User: The target is a SUKH-3 immunity protein from a Streptomycetaceae toxin-antitoxin system.

Target sequence: MDARQWQRRCRGEWAELVQAWGPERDHGWVGPSLHRLLELAVAEPTLMRLWPYTSMNVLGLSATGDFRDYGQEPFPAVTCWEGGYRVLAAPGARGEPVLETTDPAEALACLVGMLD

Starting 93-residue minibinder: NEIEEELRELVEKLRKSDPSKEEIKEIIEDFIELLEEFIENSRRPTSRINSNISSFFYVLKEKGFDSFFDFEEYFFNPIEELEALKKIKKKLQ

Computed backbone of the complex, before any changes:
């Protein structure tokens, strides 16, 4: 699969993820924070080259989109809490987050910066 | 597509009512079966499948079943999420 086709697939998946976490469904305490993050993420060209996935309150990234690779790839992740975000060096990283913020735009800027 | 819609329907079934303990067990069993079928036959979940799995856990938490798993142990793939559901089901016996 060439890079343009892959990017089109990733863009499609990001758009579907925004809809899947949309406000028309009650997603509990995490949903509004994650949806807000996703709405901003679709404007980031760097993220459109990677496959998004969610696991509980975590937004992760994958180069393959194969769920067997999730959590095993060296990509940063964002965890979402009520009104807040933590950027992690990897989905399972322990210890201090790279950034803790209430601002989804700041969280995304941090995430994108770590990808390049 | 069909698995995505069935998972969504189970999330809504769990959310919309105040189901009995037996009803919750049946819903979890149905969810487990669908997730096993998905894992066996697919490599790349759509965002709706991922969203439905996460939503199922959040509704379980709202219904008081969060003492059966630790949200701080981040689940990263459907296989780990399936194992967590099996633990919850076992506790409900």
């Amino acid at each position: 699969m060439d890079a343009r086709q892959w990017q089109r697939r990733c863009r499609g998946e990001w758009a579907e993820l925004v809809q899947a976490w949309g406000p028309e469904r009650d997603h509990g305490w995490v949903g509004p924070s994650l949806h807000r993050l996703l709405e901003l993420a679709v404007a980031e060209p760097t993220l459109m080259r990677l496959w998004p996935y969610t696991s509980m309150n975590v937004l992760g990234l994958s180069a393959t989109g194969d769920f067997r690779d999730y959590g095993q790839e060296p990509f940063p992740a964002v965890t979402c809490w009520e009104g807040g975000y933590r950027v992690l060096a990897a989905p399972g990283a322990r210890g201090e987050p790279v950034l803790e913020t209430t601002d989804p735009a700041e969280a995304l800027a941090c995430l994108v910066g770590m990808l390049d | 597509n069909e698995i995505e819609e069935e998972l969504r329907e189970l999330v809504e079934k769990l959310r919309k009512s105040d189901p009995s303990k037996e009803e919750i067990k049946e819903i979890i069993e149905d969810f487990i079966e669908l997730l096993e079928e998905f894992i066996e036959n697919s490599r790349r979940p759509t965002s709706r499948i991922n969203s439905n799995i996460s939503s199922f856990f959040y509704v379980l938490k709202e219904k008081g079943f969060d003492s059966f798993f630790d949200f701080e142990e981040y689940f990263f793939n459907p296989i780990e999420e399936l194992e967590a559901l099996k633990k919850i089901k076992k506790k409900l016996q």

How does this design sit?

Reply: Binder helix 3 lies against target L17, A20, W21 and M56, while helix 1 reaches target R25 and D26. Binder F38, I39, P45, P78 and I79 gather around target F67. All structures and binding outcomes here are computed estimates, not measurements.

User: How does the first trial, R43->Q + S55->N + K61->M + Y74->D, affect the bound state?

Reply: It is predicted to be stabilised. Loop residue D74 trades packing on target V58 and T79 for a salt bridge with target R94, while Q43 lets go of target D66 and F67. No single swap can be credited. All carry forward into the parent, the best design so far.

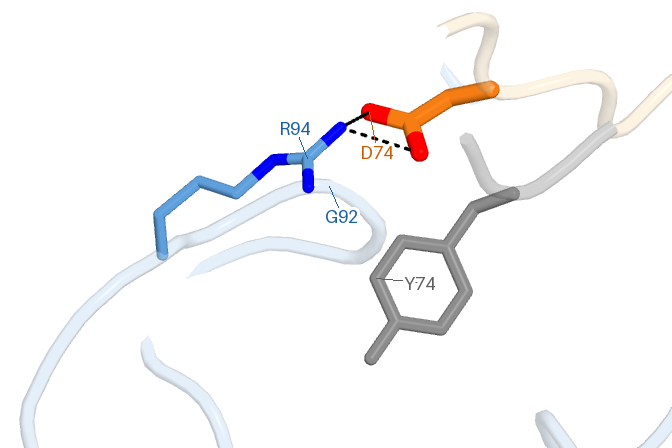
Y74->D near target G92 and R94, with the old side chain gray, the new orange and target residues blue. In every panel, a dashed line is a polar contact in that particular model; the discussion ignores those that don't recur across predictions.

User: How would S47->A + N55->T + Y58->F + F76->N fare against that parent?

Reply: Likely on par, so the parent stays. In helix 3, A47 and F58 lose their hydroxyl hydrogen bonds but still pack. Loop residue N76 keeps target G71 but loses target V58, P91 and G92. Gains and losses may cancel.

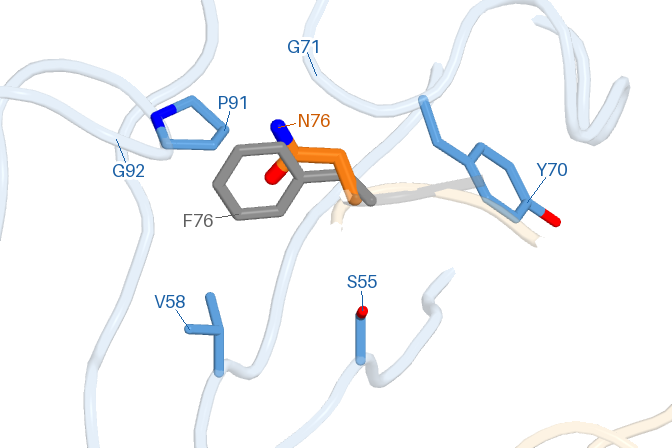
F76->N among target V58, G71, P91 and G92.

User: Does Q43->R gain or lose affinity?

Reply: Neither; predicted affinity is conserved, and the parent stands. This loop arginine recovers a salt bridge with target D66 and a backbone hydrogen bond with target F67, perhaps offset by the nearby positive charge of target R68.

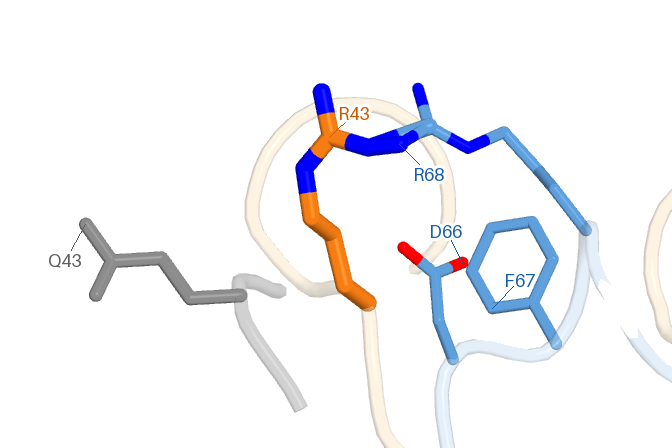
Q43->R beside target D66, F67 and R68.

User: What does P78->V do to the bound state?

Reply: It is strongly destabilised in the prediction. P78, in helix 4, rests against target F67; with valine, the binder cannot be placed reliably. Proline's ring may supply both a close fit and a backbone shape suited to starting the helix.

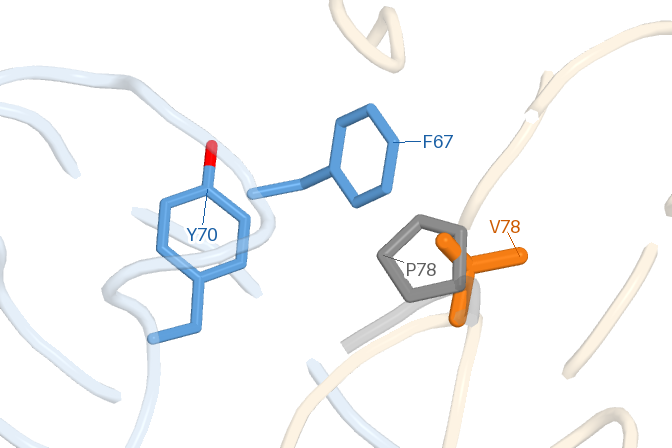
P78->V near target F67 and Y70.

User: How would the binder fare with I39->A + R44->I + P45->F + T46->H?

Reply: Likely level with the parent, which is retained. A39 and F45 still meet target F67, I44 still meets target W51, and H46 adds a hydrogen bond to target E13. This stretch leading out of helix 2 seems fairly tolerant.

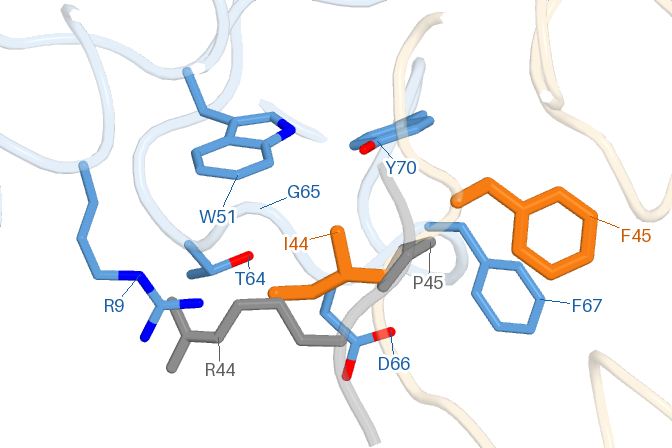
R44->I + P45->F near target W51, D66 and F67.

User: Does I39->Y + P78->E raise or lower affinity?

Reply: Predicted affinity falls sharply. Both original residues touch target F67, and the variant has no dependable placement. Losing proline could suffice, as the valine trial suggests, though Y39 may contribute.

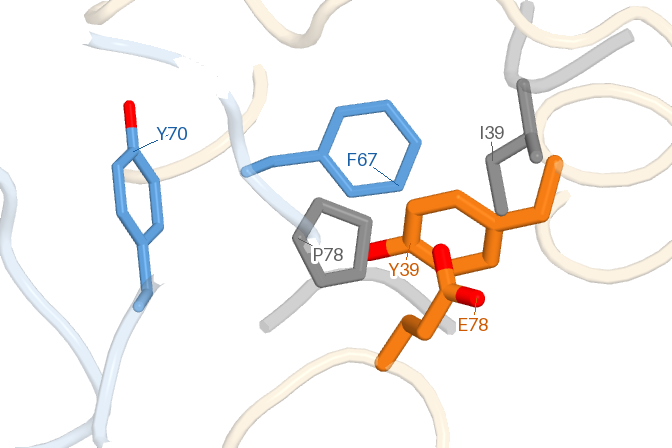
I39->Y + P78->E beside target F67 and Y70.

User: What is the impact of R8->D + S54->Y?

Reply: The modelled complex is destabilised. In helix 1, D8 replaces a like-charge encounter with target R25 by a salt bridge. In helix 3, Y54 reaches more residues but loses serine's hydrogen bond to the target M56 backbone. Its bulk may displace binder Y58, which stops packing against target V30 and M56.

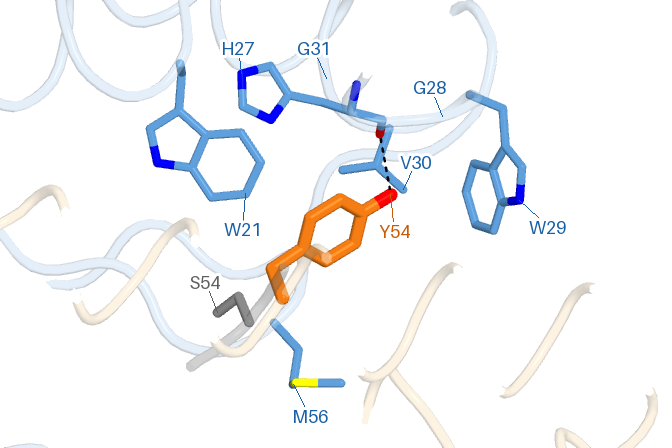
S54->Y among target W21, H27, V30 and M56.

User: How would S47->A fare alone?

Reply: Likely far better, and it becomes the parent. This helix 3 position gives up side-chain hydrogen bonds to target E13 and P52, keeps its backbone bond to target E13, and nestles against target E16 and L17. Alanine favors helices and plausibly suits a tight, partly nonpolar spot. Its companions in the second trial apparently masked the benefit.

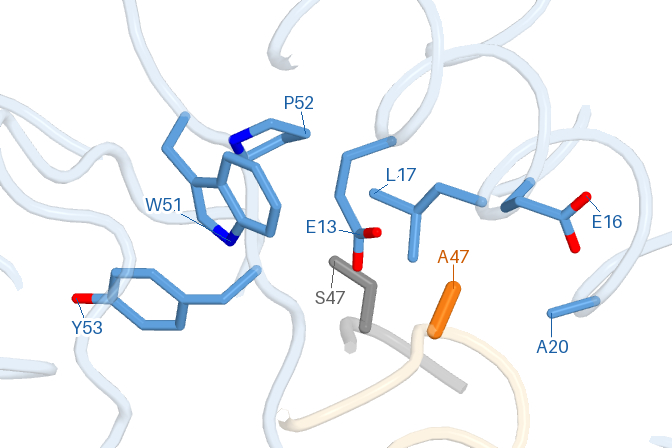
S47->A beside target E13, E16, L17 and P52.

User: Does Q43->R + Y58->I gain or lose affinity?

Reply: It gains predicted affinity, and both swaps carry forward. R43 regains target D66 and the backbone bond with target F67. I58 loses tyrosine's hydrogen bonds but still covers target W21, V30 and M56, a nonpolar patch suited to isoleucine. Arginine alone was neutral in an earlier parent, so the credit is uncertain.

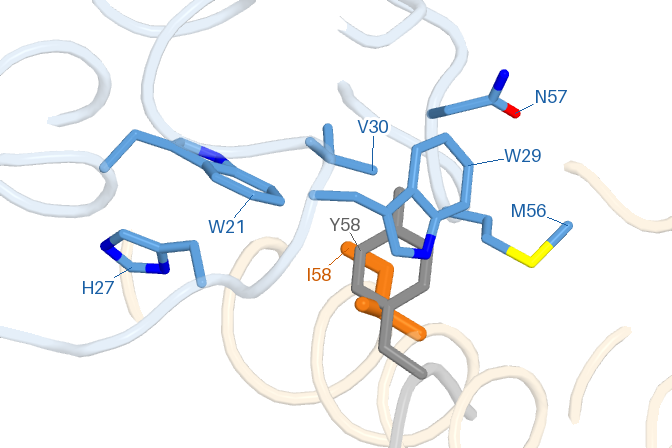
Y58->I against target W21, V30 and M56.

User: How does the bound state respond to R15->Q + R44->K + F76->K + E81->Q?

Reply: It is predicted to weaken. Q15, in helix 1, loses the salt bridge to target D26, and K44 loses target W51. K76 only grazes the surface phenylalanine covered, which may prefer a nonpolar partner. Q81 preserves the hydrogen bond to target S55.

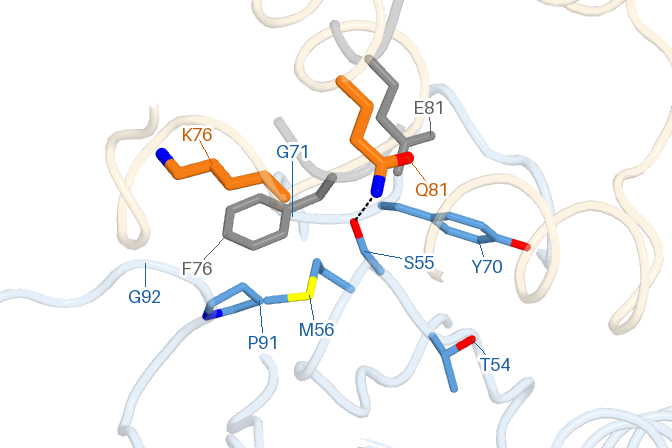
F76->K + E81->Q near target S55, Y70, G71 and P91.

User: How would A47->L + F57->I compare with the parent?

Reply: Likely far worse. No trustworthy arrangement emerges, so new contacts cannot explain it. In the parent, A47 meets target E16 and L17, and F57 meets target M56. Leucine may be too large, but its effect is not isolated.

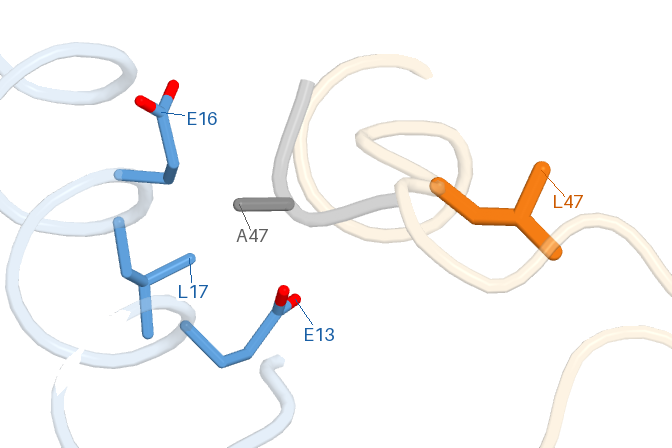
A47->L laid onto the parent's pose beside target E13, E16 and L17.

User: Which way does affinity move with R15->K + A47->R?

Reply: Steeply down, by prediction. R47 forms a salt bridge with target E16 but loses alanine's packing, and K15 loses the bridge to target D26. Binder R43 also loses its backbone bond. A new charge pair seemingly cannot make up for a disturbed fit.

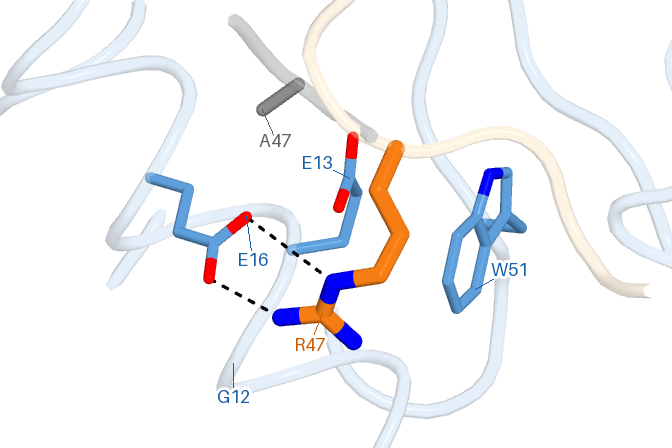
A47->R near target E13, E16 and W51.

User: What does R15->Y + F38->D + N52->I + I58->Y do to the complex?

Reply: It is greatly destabilised in the model. Binder positions 15, 38 and 52 disengage from target D26, F67 and R25, respectively. Y58 keeps the nonpolar contacts, so those losses look the likelier cause.

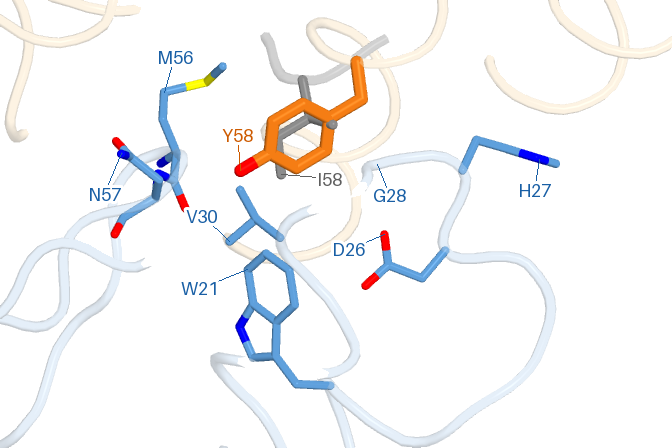
I58->Y among target W21, V30 and M56.

User: How would a binder carrying R8->L + R43->M + R48->H + E81->K fare?

Reply: Likely much worse than the parent. L8 only brushes target R25, M43 loses its hold on target D66 and F67, and H48 exchanges a salt bridge with target E16 for a hydrogen bond. K81 still bonds to target S55. The arginine losses may add up.

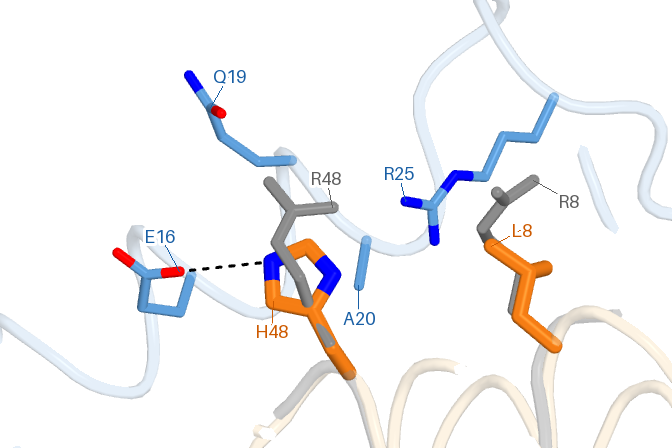
R48->H + R8->L near target E16, Q19, A20 and R25.

User: Does A47->N + F71->Y + F75->L + F76->S gain or lose affinity?

Reply: A large loss is expected. N47 makes hydrogen bonds much like the earlier serine's, again suggesting that polar bonds bring little here. In the loop, Y71 loses target R94, and S76 only skims the patch around target Y70 and P91.

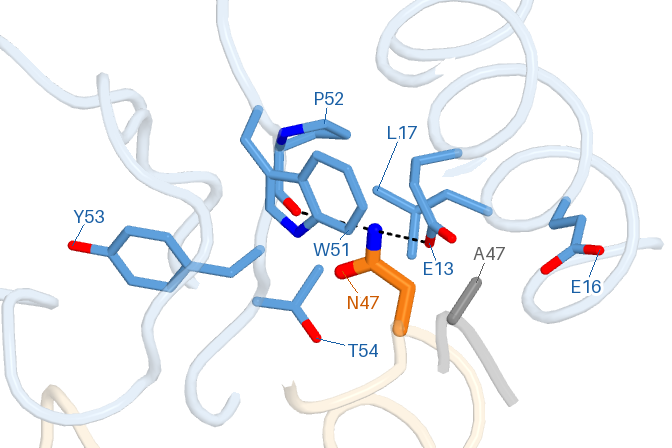
A47->N beside target E13, L17 and P52.

User: How is the bound state affected by R44->L + A47->E + E62->Y + N77->G?

Reply: It is predicted to be far less stable. E47 puts negative charge beside target E13, probably causing repulsion. L44 loses steady contact, and G77 gives up packing on target F67 and Y70. Y62 adds a bond to the target W29 backbone without rescuing the set.

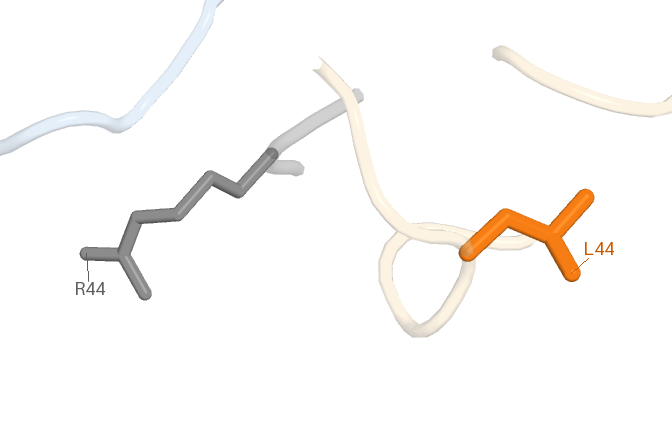
R44->L, with no target residue close enough to draw.

User: How would R15->S + A47->V + S54->G + E81->T compare?

Reply: Likely far below the parent. The complex is too uncertain for contacts to explain why. Valine may crowd target E16 and L17, while glycine may loosen helix 3 and removes a hydroxyl that sits by target T54 and M56.

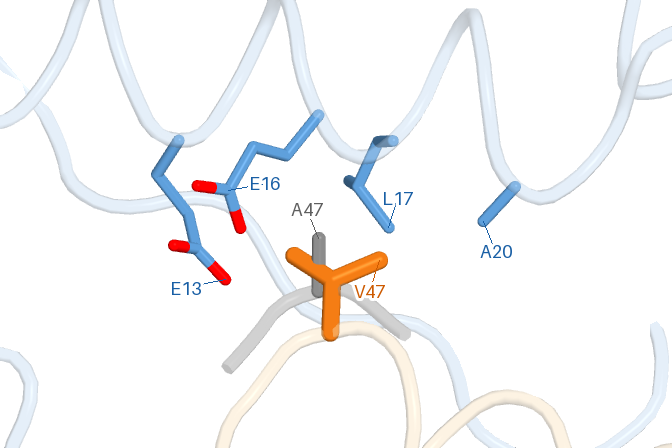
A47->V near target E13, E16, L17 and A20.

User: What happens to affinity with R44->F + F57->Y + F76->M + E80->R?

Reply: Predicted affinity rises, making this the parent. F44 lies against target G65 and D66, and Y57 keeps target M56. M76 touches target G71 and P91 and bonds through its backbone to target S55, while R80 has no lasting contact. Binder D70 also gains a salt bridge with target R94. The gain belongs to the set.

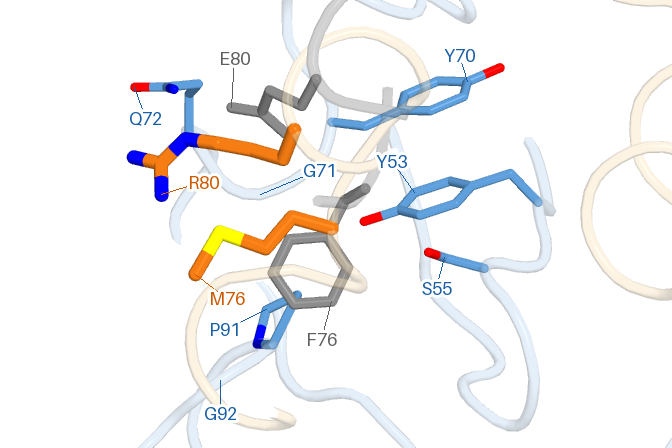
F76->M + E80->R near target S55, G71, Q72 and P91.

User: What is the impact of R43->I on the bound state?

Reply: The computed complex is strongly destabilised. Isoleucine loses the salt bridge with target D66 and the backbone bond with target F67. Since glutamine matched arginine in an earlier parent, charge alone is an incomplete explanation. Isoleucine's branching may distort the loop, or this parent may depend more on arginine.

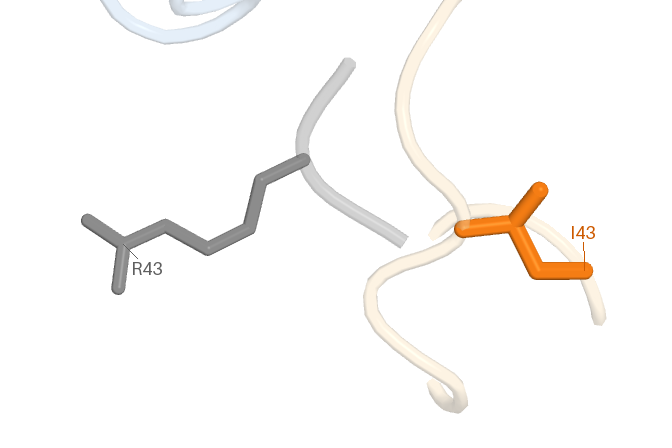
R43->I, with no target residue near enough to show.

User: Which design is best overall?

Reply: The current parent, predicted to bind far better than the start, with a confidently modelled interface. It carries R44->F + S47->A + S55->N + F57->Y + Y58->I + K61->M + Y74->D + F76->M + E80->R, with R43 restored.

Final sequence: NEIEEELRELVEKLRKSDPSKEEIKEIIEDFIELLEEFIENSRFPTARINSNISNFYIVLMEKGFDSFFDFEEDFMNPIRELEALKKIKKKLQ

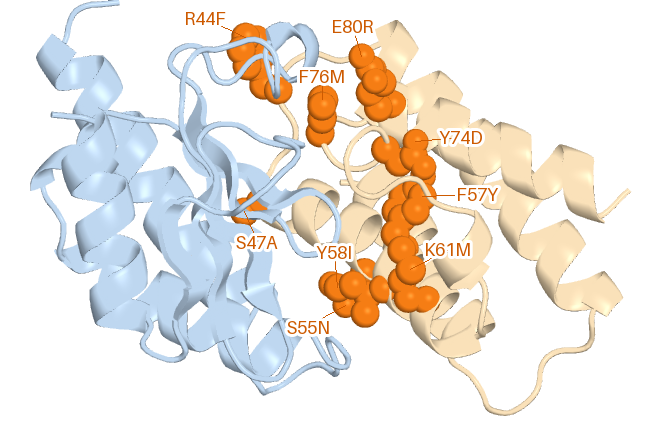
The final complex, with the target pale blue, the binder pale orange and side chains that differ from the start as orange spheres.

User: What does this target want from a binder?

Reply: The predictions favor a closely fitting helix 3, most clearly alanine at binder position 47 against target E16 and L17. Combined swaps also suggest a small hydrogen-bonding residue at 54 and a nonpolar one at 58 over target W21, V30 and M56. Around target F67, they favor binder P78 with hydrophobic neighbors, plus R43 reaching target D66. More tentatively, they favor binder R15 by target D26, phenylalanine or methionine at 76, and acidic loop residues near target R94.

They argue against replacing binder P78 or putting isoleucine at 43 and, less directly, against bulk or charge at 47 and a large ring at 54. Extra hydrogen bonds or salt bridges do not reliably repay lost packing.